Nanobody variants against shikimate dehydrogenase

The target is shikimate dehydrogenase from Flavobacteriales, possibly a single domain of it: MDTTQTIIGFLNAIKPFLIKTMEQALILGTGGASKAVVFALKKIGIKCLCVSRLPNEQQLNYNQLNELVLKHHLLIVNTTPLGTSPNINECPNIPYQYITEKHLLVDLVYNPEETLFLKKGRKNLAKILNGKSMLIHQAEEAWKIWNS

The starting nanobody binder, numbered sequentially along its chain, is: QVQLQESGGGLVQAGGSLRLSCAASGNISGDFVVGWYRQAPGKERELVASISYAGSTDYADSVKGRFTISRDNAKNTVYLQMNSLKPEDTAVYYCAALVIRGLSGSGTSSSGTQYWGQGTQVTVSS

The predicted pose of the binder on its target:
């Protein structure tokens, strides 16, 4: 995976929605996509906490997520394949009742355009982005490089 | 390991004030978020106030305007100033900390561990 354009695309997609209180992010999943997201966010000073179904000693399990965690991680990024078509009724097991309008939820899934994860965020008035926004910004950055 | 010690609880008349302290000791390098929870007998534990390492605060509606959370990072201590106390504020108050540590290496995520204190009793008489 070429992470340079992926990192730029991700950062450009989220920039319009970032606010000063987004000091920390919750990263759902621990695979290659999660590593790219963590690297990108670290470059802009956002600390990341990764969540796994089978955590190593440095990661959280989903059952450790509570109100304190959610209130202080206003950026939440799904890097898991949960909710990808055709399994559209799946989503990460987080306590959605603590999501508010202060949150930004980002799902790297782009099919469907609004996953169950994003639907639950929108129900609680959070800002939402899918993986299509990231792809559009990657294409725009490639266009600039080609025309420069 | 991180250890949390609450202090400052006690008996106070309605309308009075108390200041709770939560002192953290042990291996506390890293960013940490602190929350004050309370639990009255027969009730679920509820988060009443929390503060990030950078000083961002959040309050439950039931204590907004009456309680103030603050932190002194040099002393690794978080305070809960409780004013205009009501009998319904009677509970055991617990501090909890989520300690977030960055790990070195490209693509490596942060770690997090949650710690709890043993609690301090606050009793508000009418």

All structures and effects on binding here are computed estimates, untested by experiment.

Will the target be bound less tightly after changing the binder's isoleucine 51 to histidine?

Prediction: Yes, less tightly. Ile51, in CDR2, only grazes the target's His72, and the variant cannot be placed reliably on the target. So slight a contact does not explain the loss, though a polar ring may disturb the nanobody's own packing. The starting design stays.

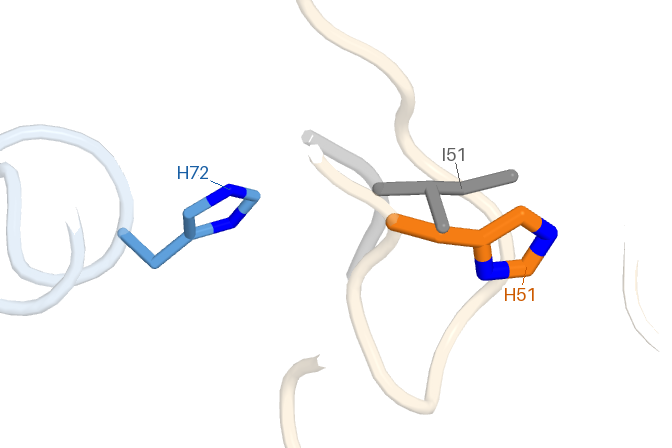
Isoleucine 51 to histidine near His72, with the old side chain gray, the new one orange and target residues blue. The close-ups each come from a single predicted structure, whose polar contacts are dashed; the text goes by what most predictions agree on, which may be fewer bonds.

With threonine 108 to serine and serine 109 to alanine, does the binder hold the target any differently?

Prediction: Yes, it holds on better. In CDR3, Thr108 hardly reaches the target's Val38, whereas Ser108 makes a backbone hydrogen bond to the target's Lys42. Ala109 keeps its predecessor's contact with the target's Cys50 and adds Val38, nonpolar company that plausibly suits a methyl group. The binder's Ile100, Gly105 and Ser106 also gain contacts. Neither replacement can be credited alone, and both are carried forward.

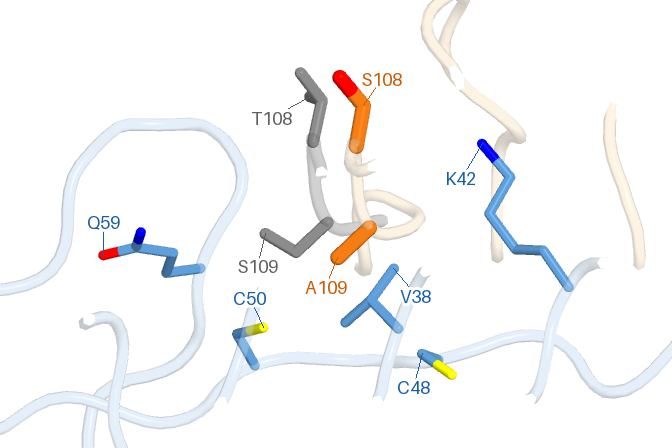
Threonine 108 to serine and serine 109 to alanine, with the target's Val38, Lys42 and Cys50.

Does glycine 35 to alanine hurt or help binding?

Prediction: It helps. Gly35, in CDR1, scarcely meets Leu68 on a target helix, while Ala35 rests against it, probably filling a small hydrophobic gap. The binder shifts, bringing its Leu98 onto Leu68 too and moving its Ile100 from the target's Leu49 to His73. Although some CDR3 contacts are lost, this becomes the best design so far.

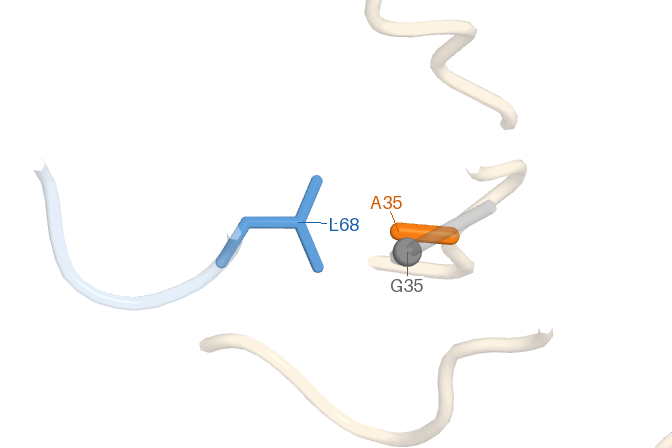
Glycine 35 to alanine beside the target's Leu68.

Would I regret ordering serine 52 to threonine with serine 110 to alanine?

Prediction: Probably; binding gets much worse. Ser52 in CDR2 brushes the target's His72, and Ser110 in CDR3 lies against the target's Glu57. The variant has no dependable modeled position, so the cost of the added methyl cannot be separated from that of the lost hydroxyl. Neither replacement is kept.

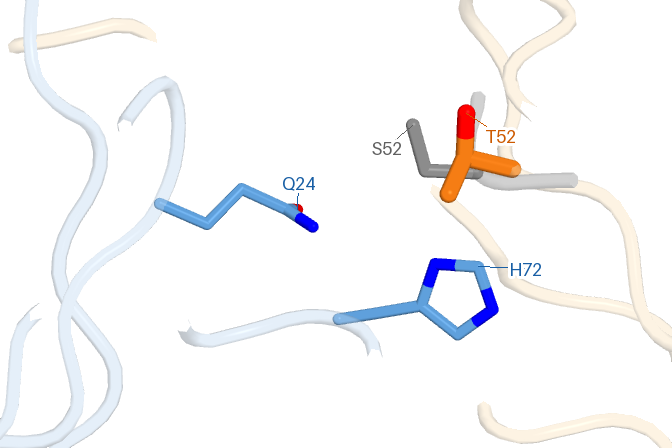
Serine 52 to threonine, with the target's Gln24 and His72.

Tighter or looser binding after isoleucine 100 to arginine and serine 110 to isoleucine?

Prediction: Much looser. In CDR3, Arg100 keeps the contact with the target's His73 and adds hydrogen bonds to it and to the target's Gln24. Ile110, however, leaves the target's Glu57 and only skims Cys48, Leu49 and Gln58. The binder shifts, and its Arg101 loses the target's Lys47. New hydrogen bonds may not repay that rearrangement, and the pair is dropped.

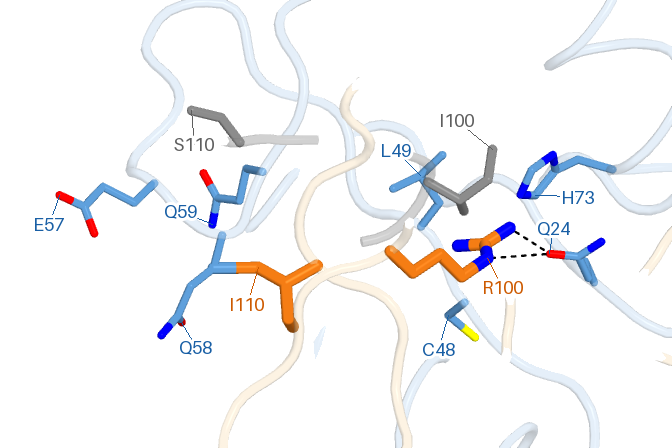
Isoleucine 100 to arginine and serine 110 to isoleucine, with the target's Gln24, Glu57, Gln58 and His73.

Will the target be bound less tightly after aspartate 31 to glutamine?

Prediction: Yes, far less tightly. Asp31, in CDR1, only just reaches the target's Lys47 in the best design so far, but forms a salt bridge with it in the starting design. The glutamine variant finds no convincing placement. Charges attract even without close contact, so losing the negative charge is a plausible cause. Asp31 stays.

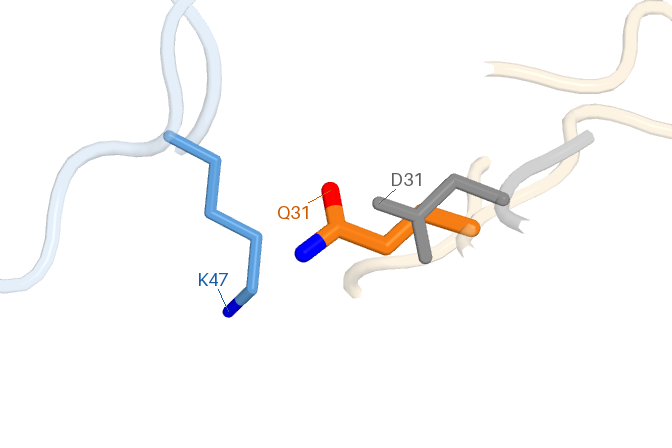
Aspartate 31 to glutamine near the target's Lys47.

With serine 110 to aspartate and serine 111 to arginine, does the binder hold on any differently?

Prediction: Yes, it loses some hold. Asp110 has no lasting target contact, perhaps because the target's Glu57 repels it. Ser111, also in CDR3, pairs backbone to backbone with Glu57, hydrogen-bonds to the backbone of the target's Glu57 and Gln58, and contacts its Leu60 and Gln64. Arg111 spreads along this target loop but loses the backbone pairing and the bond to Gln58. Both serines stay.

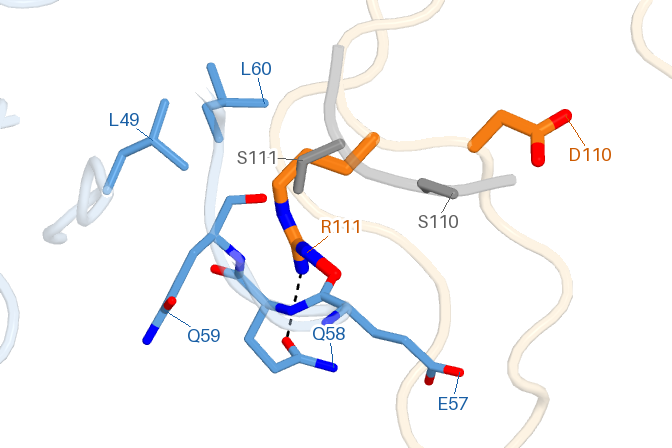
Serine 110 to aspartate and serine 111 to arginine, with the target's Glu57, Gln58, Gln59 and Leu60.

Does serine 111 to histidine hurt or help binding?

Prediction: It hurts. His111 still hydrogen-bonds to the target's Glu57 backbone and touches Gln58, but gives up the backbone pairing and the contacts with Leu60 and Gln64. The ring seems too bulky to let the two loops lie as serine does, and the variant is set aside.

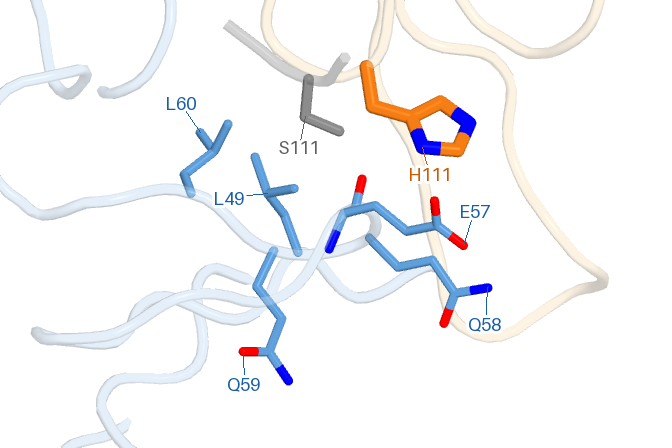
Serine 111 to histidine, with the target's Glu57, Gln58 and Leu60.

Would I regret ordering aspartate 31 to serine?

Prediction: Probably; binding is much weaker. Ser31 trades aspartate's light touch on the target's Lys47 for no consistent contact, and the binder's Ser111 loses the target's Leu60 and Gln64. With both a longer and a shorter neutral residue faring badly, charge looks like the important property. Asp31 is retained.

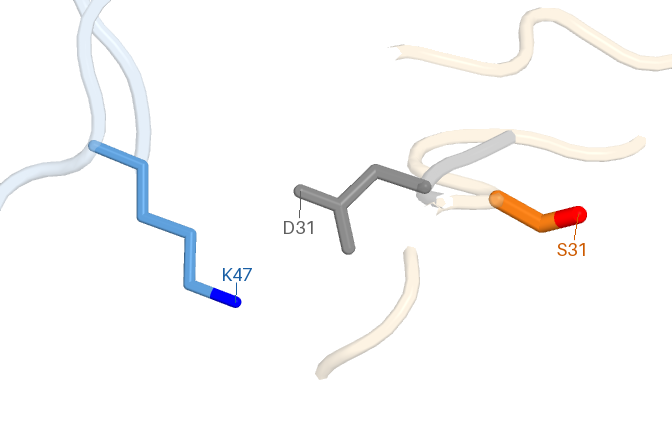
Aspartate 31 to serine near the target's Lys47.

Tighter or looser binding after arginine 101 to valine and serine 111 to leucine?

Prediction: Looser. Arg101, in CDR3, lies against the target's Lys47 despite their like charges. Val101 removes that repulsion but makes no persistent contact. Leu111 leans on the target's Leu49, Gln58 and Gln59, with none of serine's hydrogen bonds. Either loss could be responsible, and the pair is not kept.

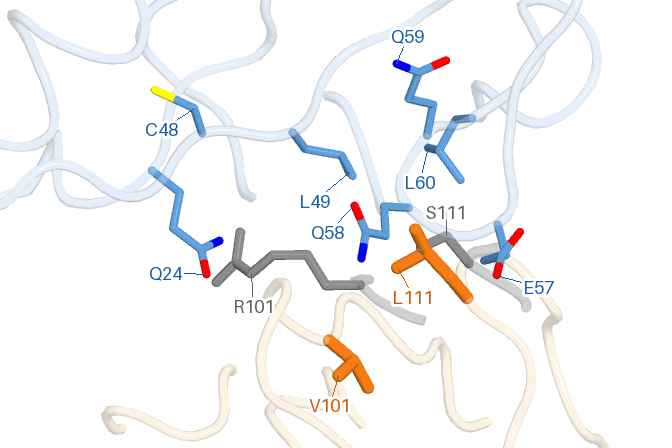
Arginine 101 to valine and serine 111 to leucine, with the target's Gln24, Leu49, Gln58 and Gln59.

Will the target be bound less tightly after serine 111 to arginine alone?

Prediction: Yes, less tightly. Arg111 hydrogen-bonds to the backbone of the target's Pro55, Asn56 and Gln59, yet the backbone pairing with Glu57 again disappears. The binder's Asp58 also stops resting on the target's Lys71. Wider reach apparently cannot substitute for serine's close fit, so Ser111 remains.

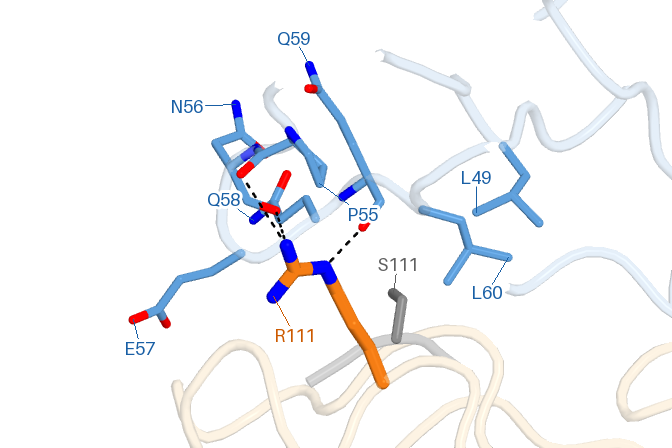
Serine 111 to arginine, with the target's loop from Pro55 to Leu60.

With serine 111 to isoleucine and glycine 112 to proline, does the binder hold on any differently?

Prediction: Yes, it holds on far less well. Ile111 loses serine's hydrogen bonds and merely grazes the target's Leu60 and Gln64. Pro112 sits more fully against Leu60 than glycine does, and the binder shifts. A branched residue followed by a rigid proline may keep CDR3 from following the target loop. Neither is carried forward.

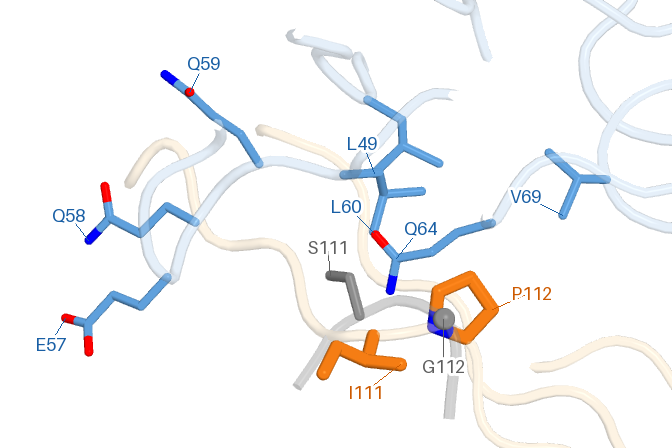
Serine 111 to isoleucine and glycine 112 to proline, with the target's Glu57, Leu60 and Gln64.

Does alanine 35 to leucine hurt or help binding?

Prediction: It hurts badly. Ala35 already touches the target's Leu68, and with leucine no trustworthy arrangement of the complex emerges. Taken with the glycine result, this suggests room for a methyl group but not a large side chain. Ala35 stays.

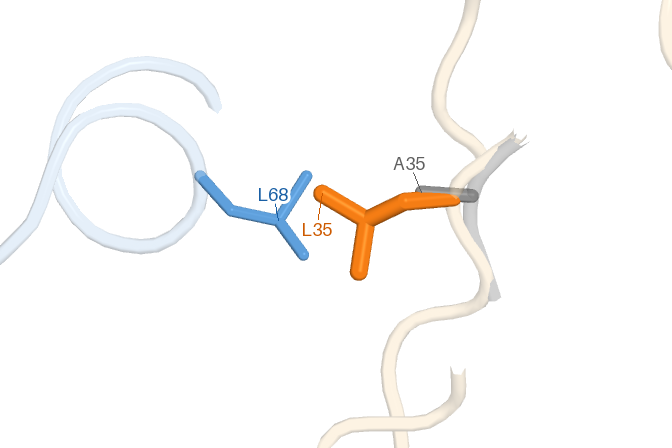
Alanine 35 to leucine beside the target's Leu68, with the variant laid onto the earlier design's pose.

Would I regret ordering serine 50 to tyrosine with serine 56 to alanine?

Prediction: Probably; binding gets far worse. In CDR2, Ser50 nestles against the target's His72 and hydrogen-bonds to it, while Ser56 lightly touches the target's Glu23 and His72. The variant's position on the target is uncertain. Tyrosine may crowd His72, and alanine removes a hydroxyl near Glu23, but their effects are not separated. Both are dropped.

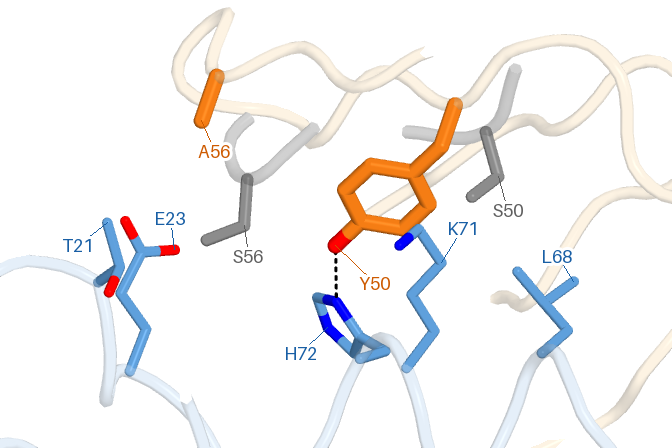
Serine 50 to tyrosine and serine 56 to alanine, with the target's Glu23, Leu68 and His72.

Tighter or looser binding after serine 56 to threonine and aspartate 58 to asparagine?

Prediction: Tighter. In CDR2, Thr56 turns a faint contact with the target's Glu23 into a hydrogen bond. Asn58 gives up aspartate's salt bridge to the target's Lys71 but stays against it, hydrogen-bonding to its backbone and to His72. An amide can donate as well as accept hydrogen bonds, which may suit this helix end. The binder's Arg101 also gains hydrogen bonds to the target's His73 and the backbone of Lys47 and Cys48. The replacements are kept together, with neither tested alone.

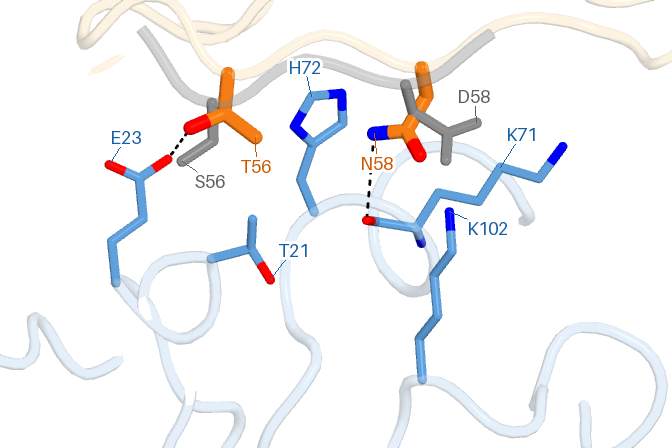
Serine 56 to threonine and aspartate 58 to asparagine, with the target's Glu23, Lys71 and His72.

That variant is the best overall, with a confidently modeled interface and much better predicted binding than the start. It carries Ala35, Thr56, Asn58, Ser108 and Ala109: QVQLQESGGGLVQAGGSLRLSCAASGNISGDFVVAWYRQAPGKERELVASISYAGTTNYADSVKGRFTISRDNAKNTVYLQMNSLKPEDTAVYYCAALVIRGLSGSGSASSGTQYWGQGTQVTVSS

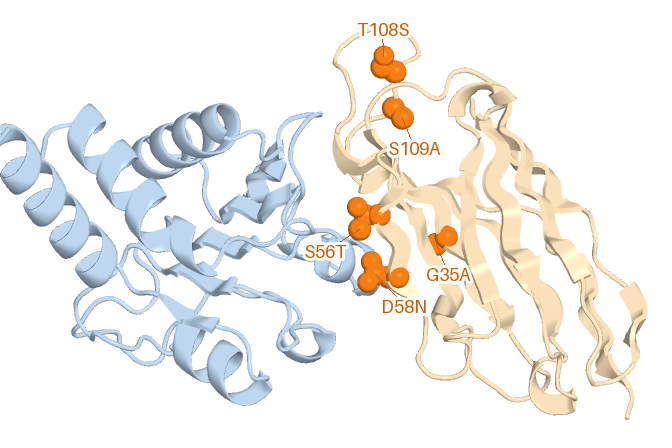
The final complex, with the target pale blue, the binder pale orange and side chains that differ from the start as orange spheres.

What does this target want from a binder?

The predictions favor nonpolar cover for the target's Leu68, supplied by the binder's Val33, Leu47, Leu98 and a small alanine at 35. Around the target's Glu23, Lys71 and His72, they favor compact hydrogen-bonding residues: Ser50, Thr56 and Asn58. The target's Lys47 appears to call for a negative charge at binder position 31, which forms a salt bridge in the final model, while the binder's Arg101 bonds to the nearby backbone and Ile100 rests on the target's His73. Along the target's Glu57 and Gln58, the binder's Ser110 and Ser111 are preferred, the latter pairing with the loop's backbone. Ser108 and Ala109 help as a pair in the modeling, though neither is a prominent contact in the final structure.

The predictions argue against neutralizing Asp31, enlarging Ala35 to leucine, putting histidine at 51 or placing bulky residues at 111, even ones that reach more of the target.